The target was a CpXC domain-containing protein from Acidobacteriota, and the sequence used may represent a single domain of it. Its binding site combined largely hydrophobic strand residues with helices and loops rich in charged side chains. All structures and binding outcomes described here were computed rather than measured.

Target sequence: MALDERDFFISRNDTRSDRLTCPRCKRVNEYQMRWVVRTRKDRIPPGADERDRALFAKLRDYMIRVDDSVTCKTCGKKFDIPSQHSLVFLQT

Starting binder, a 116-residue nanobody: QVQLVESGGGLVQPGGRLRLSCAASGFTFPILLEQWYRQSPGTERELVAAIYIVFGLTDYGDSVKGRFTISRDNAKTTVYLEMNSLKPEDTATYYCSAVDQDGRYWGRGTQVTVSS

Structure prediction before any mutation:
């Protein structure tokens, strides 16, 4: 492959409100979380070989939550966000 | 076919060091997230460290912050966990995990035992 995964996507910051349960006090609060949205380019960049083109045709848009912890708004406990929910694939 | 192979586990004394490796092969799509988890008998599996490949962002479990470091060699598609100041409480089976657009994949695990 002549191109890198970074060459196939446009990145955009997005702030979303996520509802999270505190593991200590069990209260659910809303937190403003930073996400990066990765959108596949409309056209493959110059320098693509045939393997790059085959891959590009199949890529999906996705987003990643970049914040990994919050401080509970109710009790003040700092807790981690489960990373298995921090990568979301999008439908165009 | 997708494979994740962990190595570098072993027996070490308290205060010691180990470096775990996870070699990835057979992925069609780019890996977006790689993680280390650990589990001891009778406990729930816990997240140890995570790395988001695109941005190099890292995350750590509270019990290992400041002692463990996750890193990645993109050229070799290998993820590392550098473990310093090891404690008996770090004794567990350590599992590598990787996520691409098709799903989440797991390695078979490598044993780390910290005992005097």
């Amino acid at each position: 492959m002549a191109l890198d995964e970074r060459d196939f996507f446009i990145s955009r910051n997005d702030t979303r409100s996520d509802r999270l349960t505190c593991p200590r006090c069990k209260r659910v609060n809303e937190y403003q979380m930073r996400w990066v949205v990765r959108t596949r380019k409309d056209r493959i960049p110059p320098g693509a070989d045939e393997r790059d083109r085959a891959l590009f045709a199949k890529l999906r848009d996705y987003m990643i939550r970049v914040d990994d912890s919050v401080t509970c708004k109710t009790c003040g406990k700092k807790f981690d966000i489960p990373s298995q929910h921090s990568l979301v694939f999008l439908q165009t | 076919q997708v494979q994740l192979v962990e190595s570098g586990g072993g027996l070490v004394q308290p205060g010691g060091r180990l470096r775990l490796s996870c070699a990835a092969s057979g992925f069609t799509f780019p890996i977006l997230l790689e993680q280390w988890y650990r589990q001891s008998p009778g406990t729930e599996r816990e997240l140890v460290a995570a790395i988001y490949i695109v941005f190099g962002l890292t995350d750590y479990g509270d019990s290992v912050k400041g002692r463990f470091t996750i890193s990645r060699d993109n050229a070799k598609t290998t993820v590392y966990l550098e473990m310093n100041s090891l404690k008996p409480e770090d004794t567990a089976t350590y599992y590598c995990s990787a996520v691409d657009q098709d799903g989440r994949y797991w390695g078979r695990g490598t044993q780390v035992t910290v005992s005097s």

Numbering is sequential along each chain and follows no antibody scheme. In the binder's CDR1, F29 lay against target L55 and K58, P30 against E5 and L55, and L32 against Y62, L87 and F89, while Q35 hydrogen-bonded to S83. In CDR2, Y52 met target I64 and S86, V54 met R38, F55 covered V36 and I64, and L57 touched V66. Binder D59 sat near target D68 and D80, with framework D62 also near D80. From CDR3, V99 touched target L87 and Q101 hydrogen-bonded to the backbone of K58 and R60. Each step made one replacement in the baseline, the best binder obtained up to that point.

Under the V54Q variant, interaction with the target was predicted to be disfavoured. The valine had rested against target R38, whereas the variant could not be placed on the target with confidence. A flexible polar amide may have been a poor substitute for that nonpolar contact, and the baseline was retained.

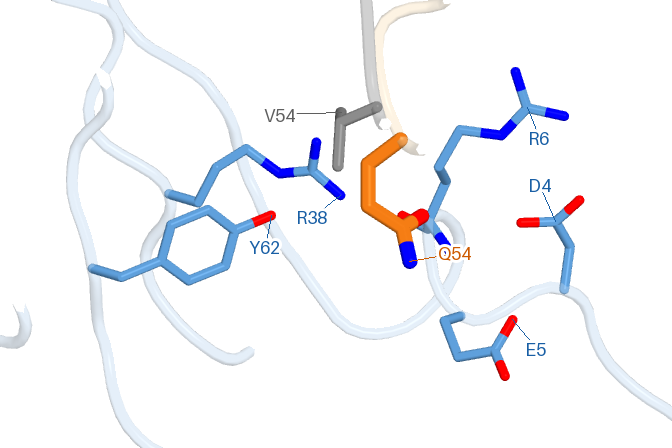
V54Q is shown with the old side chain in gray, the new one in orange, and target residues including E5, R6 and R38 in blue. Only one of the repeated predictions is pictured each time, with dashes for its possible hydrogen bonds; the discussion ignores those that don't recur across predictions.

Predicted binding after F55S was far worse than that of the baseline. The phenylalanine had covered the target strand residues V36 and I64, and no reliable arrangement emerged with serine. A small hydroxyl side chain probably left this hydrophobic patch uncovered.

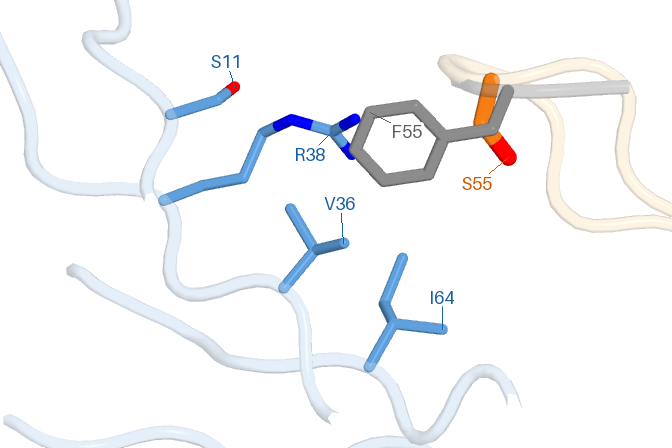
F55S is shown beside target S11, V36, R38 and I64.

Once L32P was introduced, the modelled interaction weakened greatly. The leucine had sat against target Y62, L87 and F89, but the position of the variant was uncertain. Proline has less reach, lacks a backbone NH and restricts the chain, so it may have both removed hydrophobic packing and distorted CDR1.

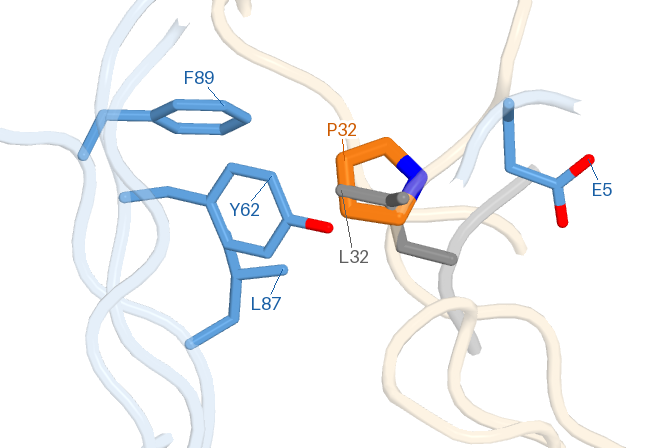
L32P is shown with target Y62, L87 and F89.

With P30K, the computed interaction was disfavoured. The proline had contacted the target helix residues E5 and L55, and the lysine variant gave no dependable model of the complex. Although lysine might in principle pair with E5, a compact side chain appeared to suit this position better.

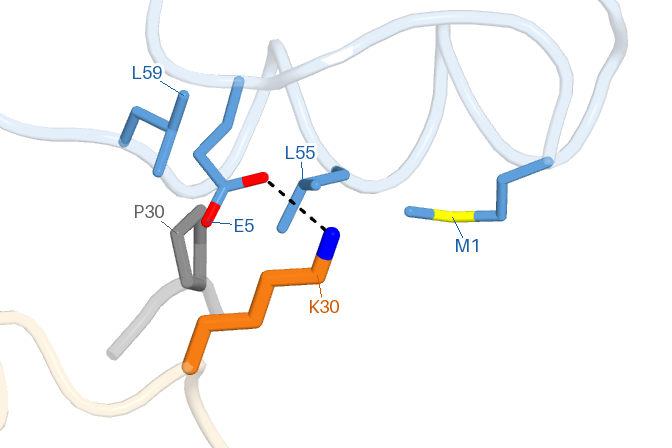
P30K is shown near target E5, L55 and L59.

Binding after F55I was predicted to be far better than that of the baseline, and the replacement was carried forward. Phenylalanine had touched target V36 and I64, while isoleucine touched only I64 in this model, so the contacts alone did not explain the gain. A smaller, branched hydrophobic group may have fitted the strand surface more comfortably than a ring.

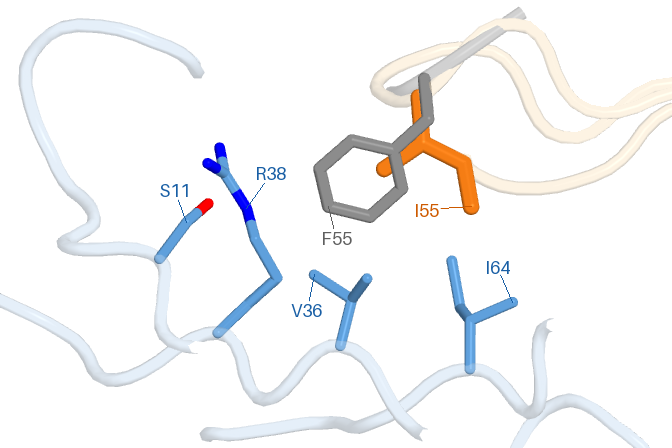
F55I is shown against target V36, R38 and I64.

Introducing Q101Y sharply weakened the predicted interaction. The glutamine had hydrogen-bonded to the backbone of target K58 and R60, bonded to R60 through its own backbone, and lain against L59, R60 and F89. The tyrosine variant could not be positioned reliably. An amide both donates and accepts hydrogen bonds, and a bulky phenol probably could not reproduce its geometry.

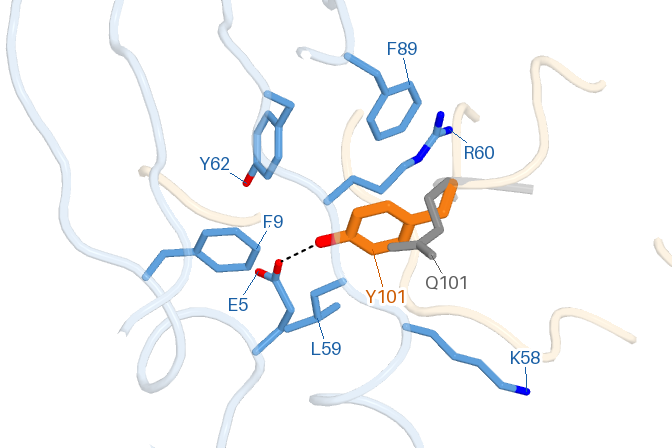
Q101Y is shown among target K58, L59, R60 and F89.

Under the D59R variant, the modelled interaction was favoured, and this design became the baseline. The aspartate had placed a negative charge close to target D68. Arginine instead lay against D68 and hydrogen-bonded to the backbone of V66. The gain plausibly came from relieving repulsion while adding a donor long enough to reach the target loop.

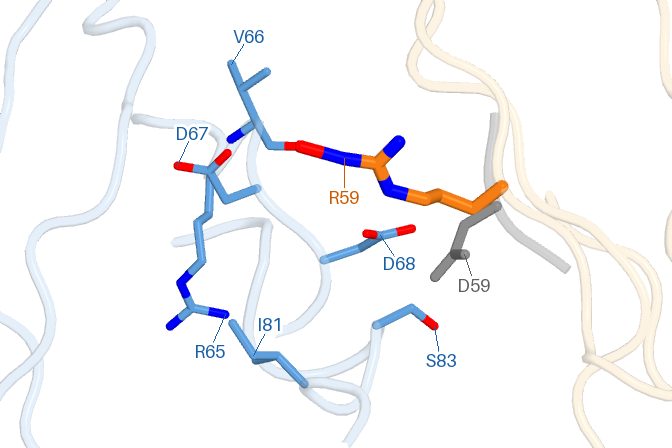
D59R is shown beside target R65, V66, D67 and D68.

Computed binding after P30A was on par with that of the baseline, which kept its proline. Alanine lost the contact with target L55 but still touched E5 and formed a backbone hydrogen bond to it, while binder F29 gained contact with target L59. These small changes may have offset one another.

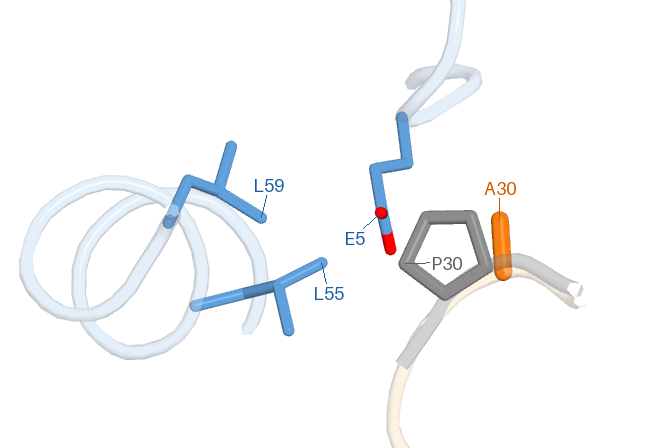
P30A is shown with target E5, L55 and L59.

When P30K was introduced into the baseline now carrying I55 and R59, the predicted interaction weakened. Lysine touched target E5 without forming a salt bridge and lost L55, while binder F29 reached target L59. Alanine had tolerated the same loss, which suggested that lysine's length or charge, or the absence of alanine's backbone bond, made the difference.

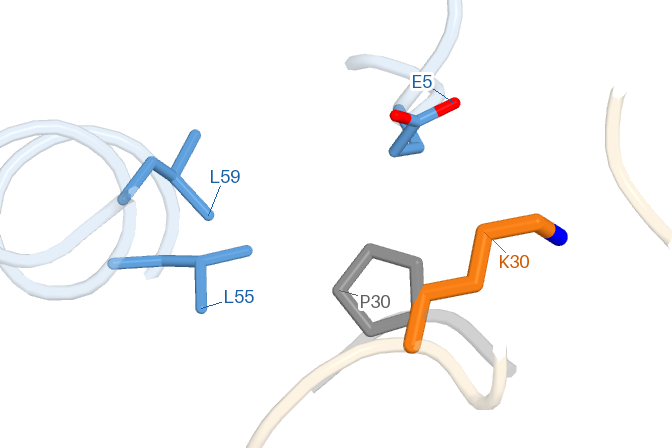
P30K is shown alongside target E5, L55 and L59.

With V54W, interaction with the target was predicted to be favoured, and the replacement was kept. Valine had contacted target R38, whereas tryptophan lay against the helix residues E5 and R6. Elsewhere, binder Y52 lost its hydrogen bond to the backbone of target S83 and its contact with S86. The broad indole, which can cover the aliphatic stems of charged side chains, apparently outweighed those losses.

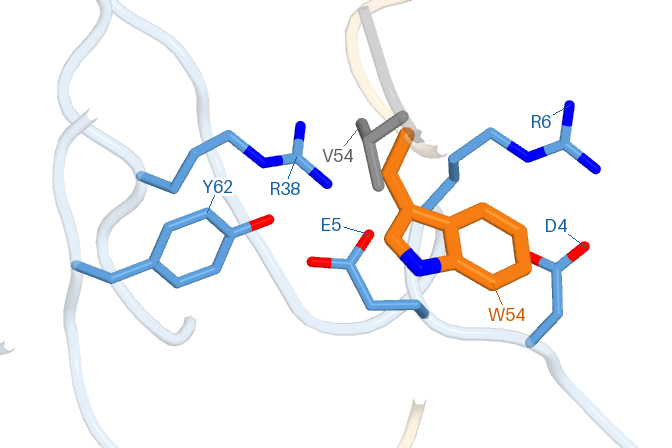
V54W is shown with target D4, E5, R6 and R38.

Modelled binding after I55V was about equal to that of the baseline, so isoleucine stayed. In this baseline, isoleucine reached target V36, R38 and I64, and valine preserved all but V36. The branched hydrophobic shape common to both seemed to matter more than the extra carbon.

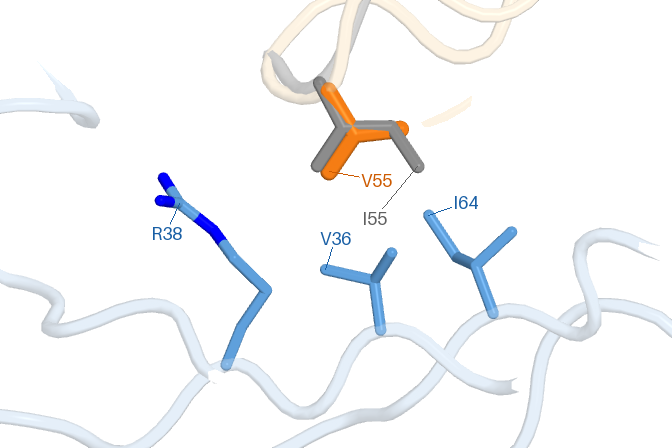
I55V is shown against target V36, R38 and I64.

Once Y52H was introduced, the predicted interaction persisted essentially unaltered, and the replacement was not adopted. Histidine kept the tyrosine's contact with target I64 and added a hydrogen bond to S86, while binder R59 ceased to rest against target D68. Either ring appeared adequate here, with no net benefit from the new bond.

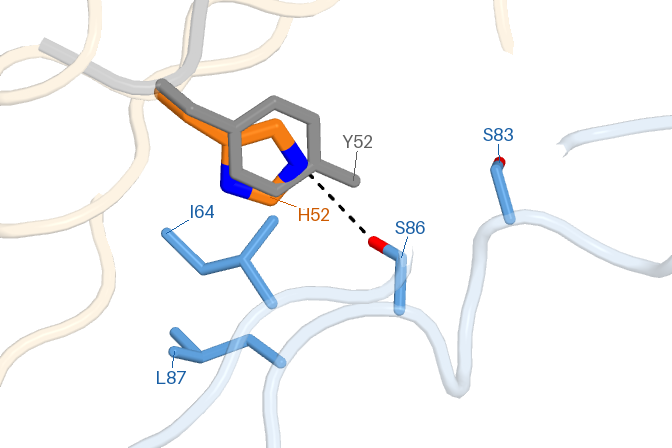
Y52H is shown near target I64, S83, S86 and L87.

Under the F29W variant, the computed interaction was largely unaffected, and the baseline stood. Tryptophan met target L55 and K58, just as phenylalanine had. The larger ring found no new partner, suggesting that phenylalanine already covered the useful surface of this helix.

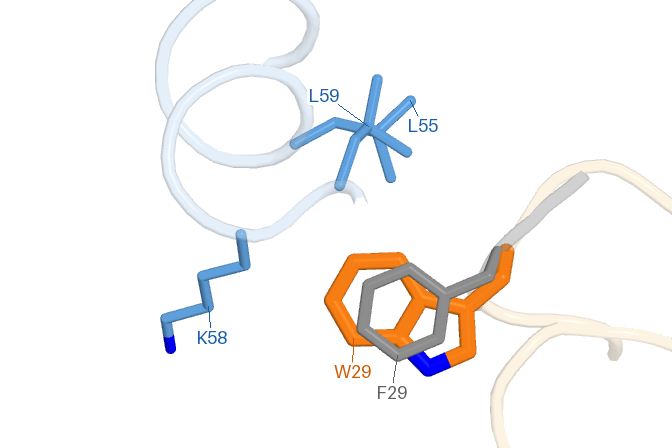
F29W is shown beside target L55, K58 and L59.

Predicted binding after I55W was worse than that of the baseline. Tryptophan retained target V36 and R38 and reached S11, but gave up I64, while binder R59 gained a hydrogen bond to target S86. Taken with the earlier phenylalanine, this suggested that aromatic bulk fitted the patch less well than a compact aliphatic group.

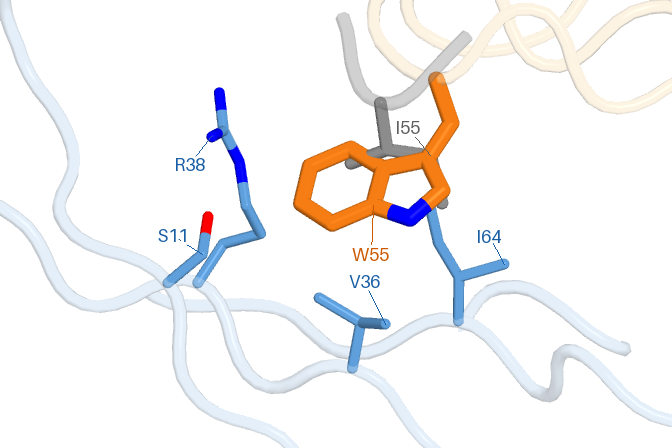
I55W is shown among target S11, V36, R38 and I64.

Once P30K was placed in the baseline containing W54, the modelled interaction weakened severely. Proline here contacted target E5, L55 and L59, of which lysine kept only E5. Binder F29 picked up target L59 and binder R59 hydrogen-bonded to target S86, evidently without compensating. The larger penalty may have reflected the more extensive packing of proline in this background.

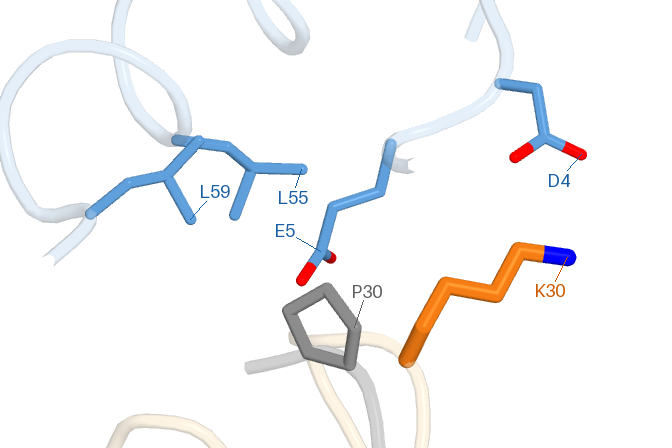
P30K is shown with target D4, E5, L55 and L59.

With I55S, the predicted interaction was strongly disfavoured. Isoleucine had covered target V36, R38 and I64, whereas serine made no lasting contact. Binder W54 left target E5 and took up S11, V36 and R38, as though shifting toward the vacated patch. As with F55S, the result pointed to a need for hydrophobic surface at position 55 itself.

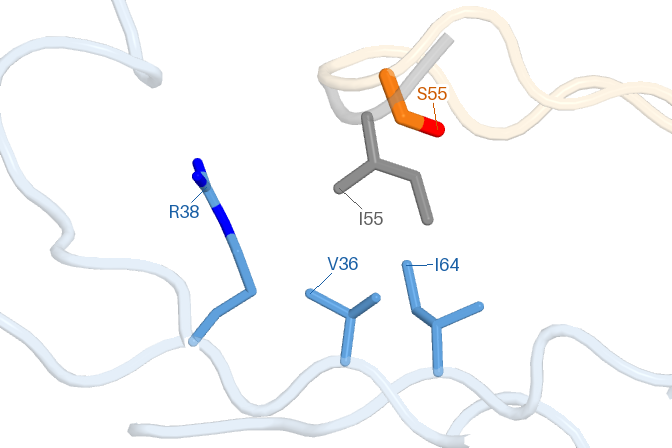
I55S is shown near target V36, R38 and I64.

The best design overall combined V54W, F55I and D59R, all in CDR2. It was predicted to bind far better than the starting nanobody, and its interface was modelled with confidence. In that model, binder R59 formed a salt bridge with target D68 and directed its hydrogen bond to the backbone of R65.

Final binder sequence: QVQLVESGGGLVQPGGRLRLSCAASGFTFPILLEQWYRQSPGTERELVAAIYIWIGLTRYGDSVKGRFTISRDNAKTTVYLEMNSLKPEDTATYYCSAVDQDGRYWGRGTQVTVSS

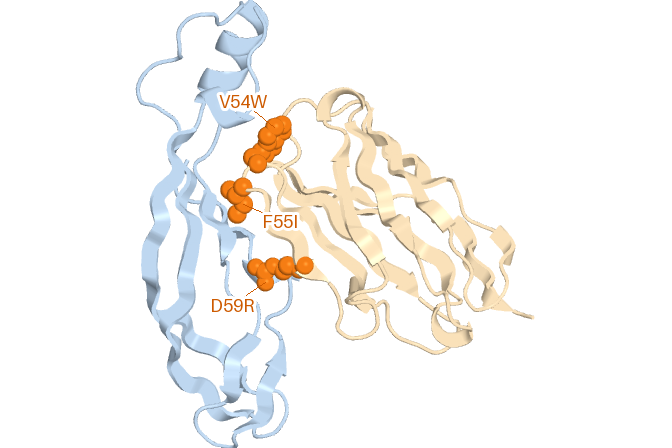
The whole final complex is shown with the target in pale blue, the binder in pale orange, and the side chains changed by V54W, F55I and D59R as orange spheres.

Against this target, the predictions favoured a compact, branched hydrophobic residue at binder position 55, either isoleucine or valine, over the strand patch around target I64. They also favoured tryptophan at 54, against target E5 and R6, and arginine rather than aspartate at 59, beside target D68. Leucine at 32, against target Y62 and F89, and glutamine at 101, bonded to the backbone of target K58 and R60, appeared worth preserving, although each was tested against only one drastic alternative. Position 30 suited a small residue, proline or alanine, while positions 29 and 52 each accepted another aromatic ring without gain. The choices to avoid, according to the predictions, were serine or aromatic bulk at 55, glutamine at 54, proline at 32, tyrosine at 101, and lysine at 30, despite the negative charge of target E5 nearby.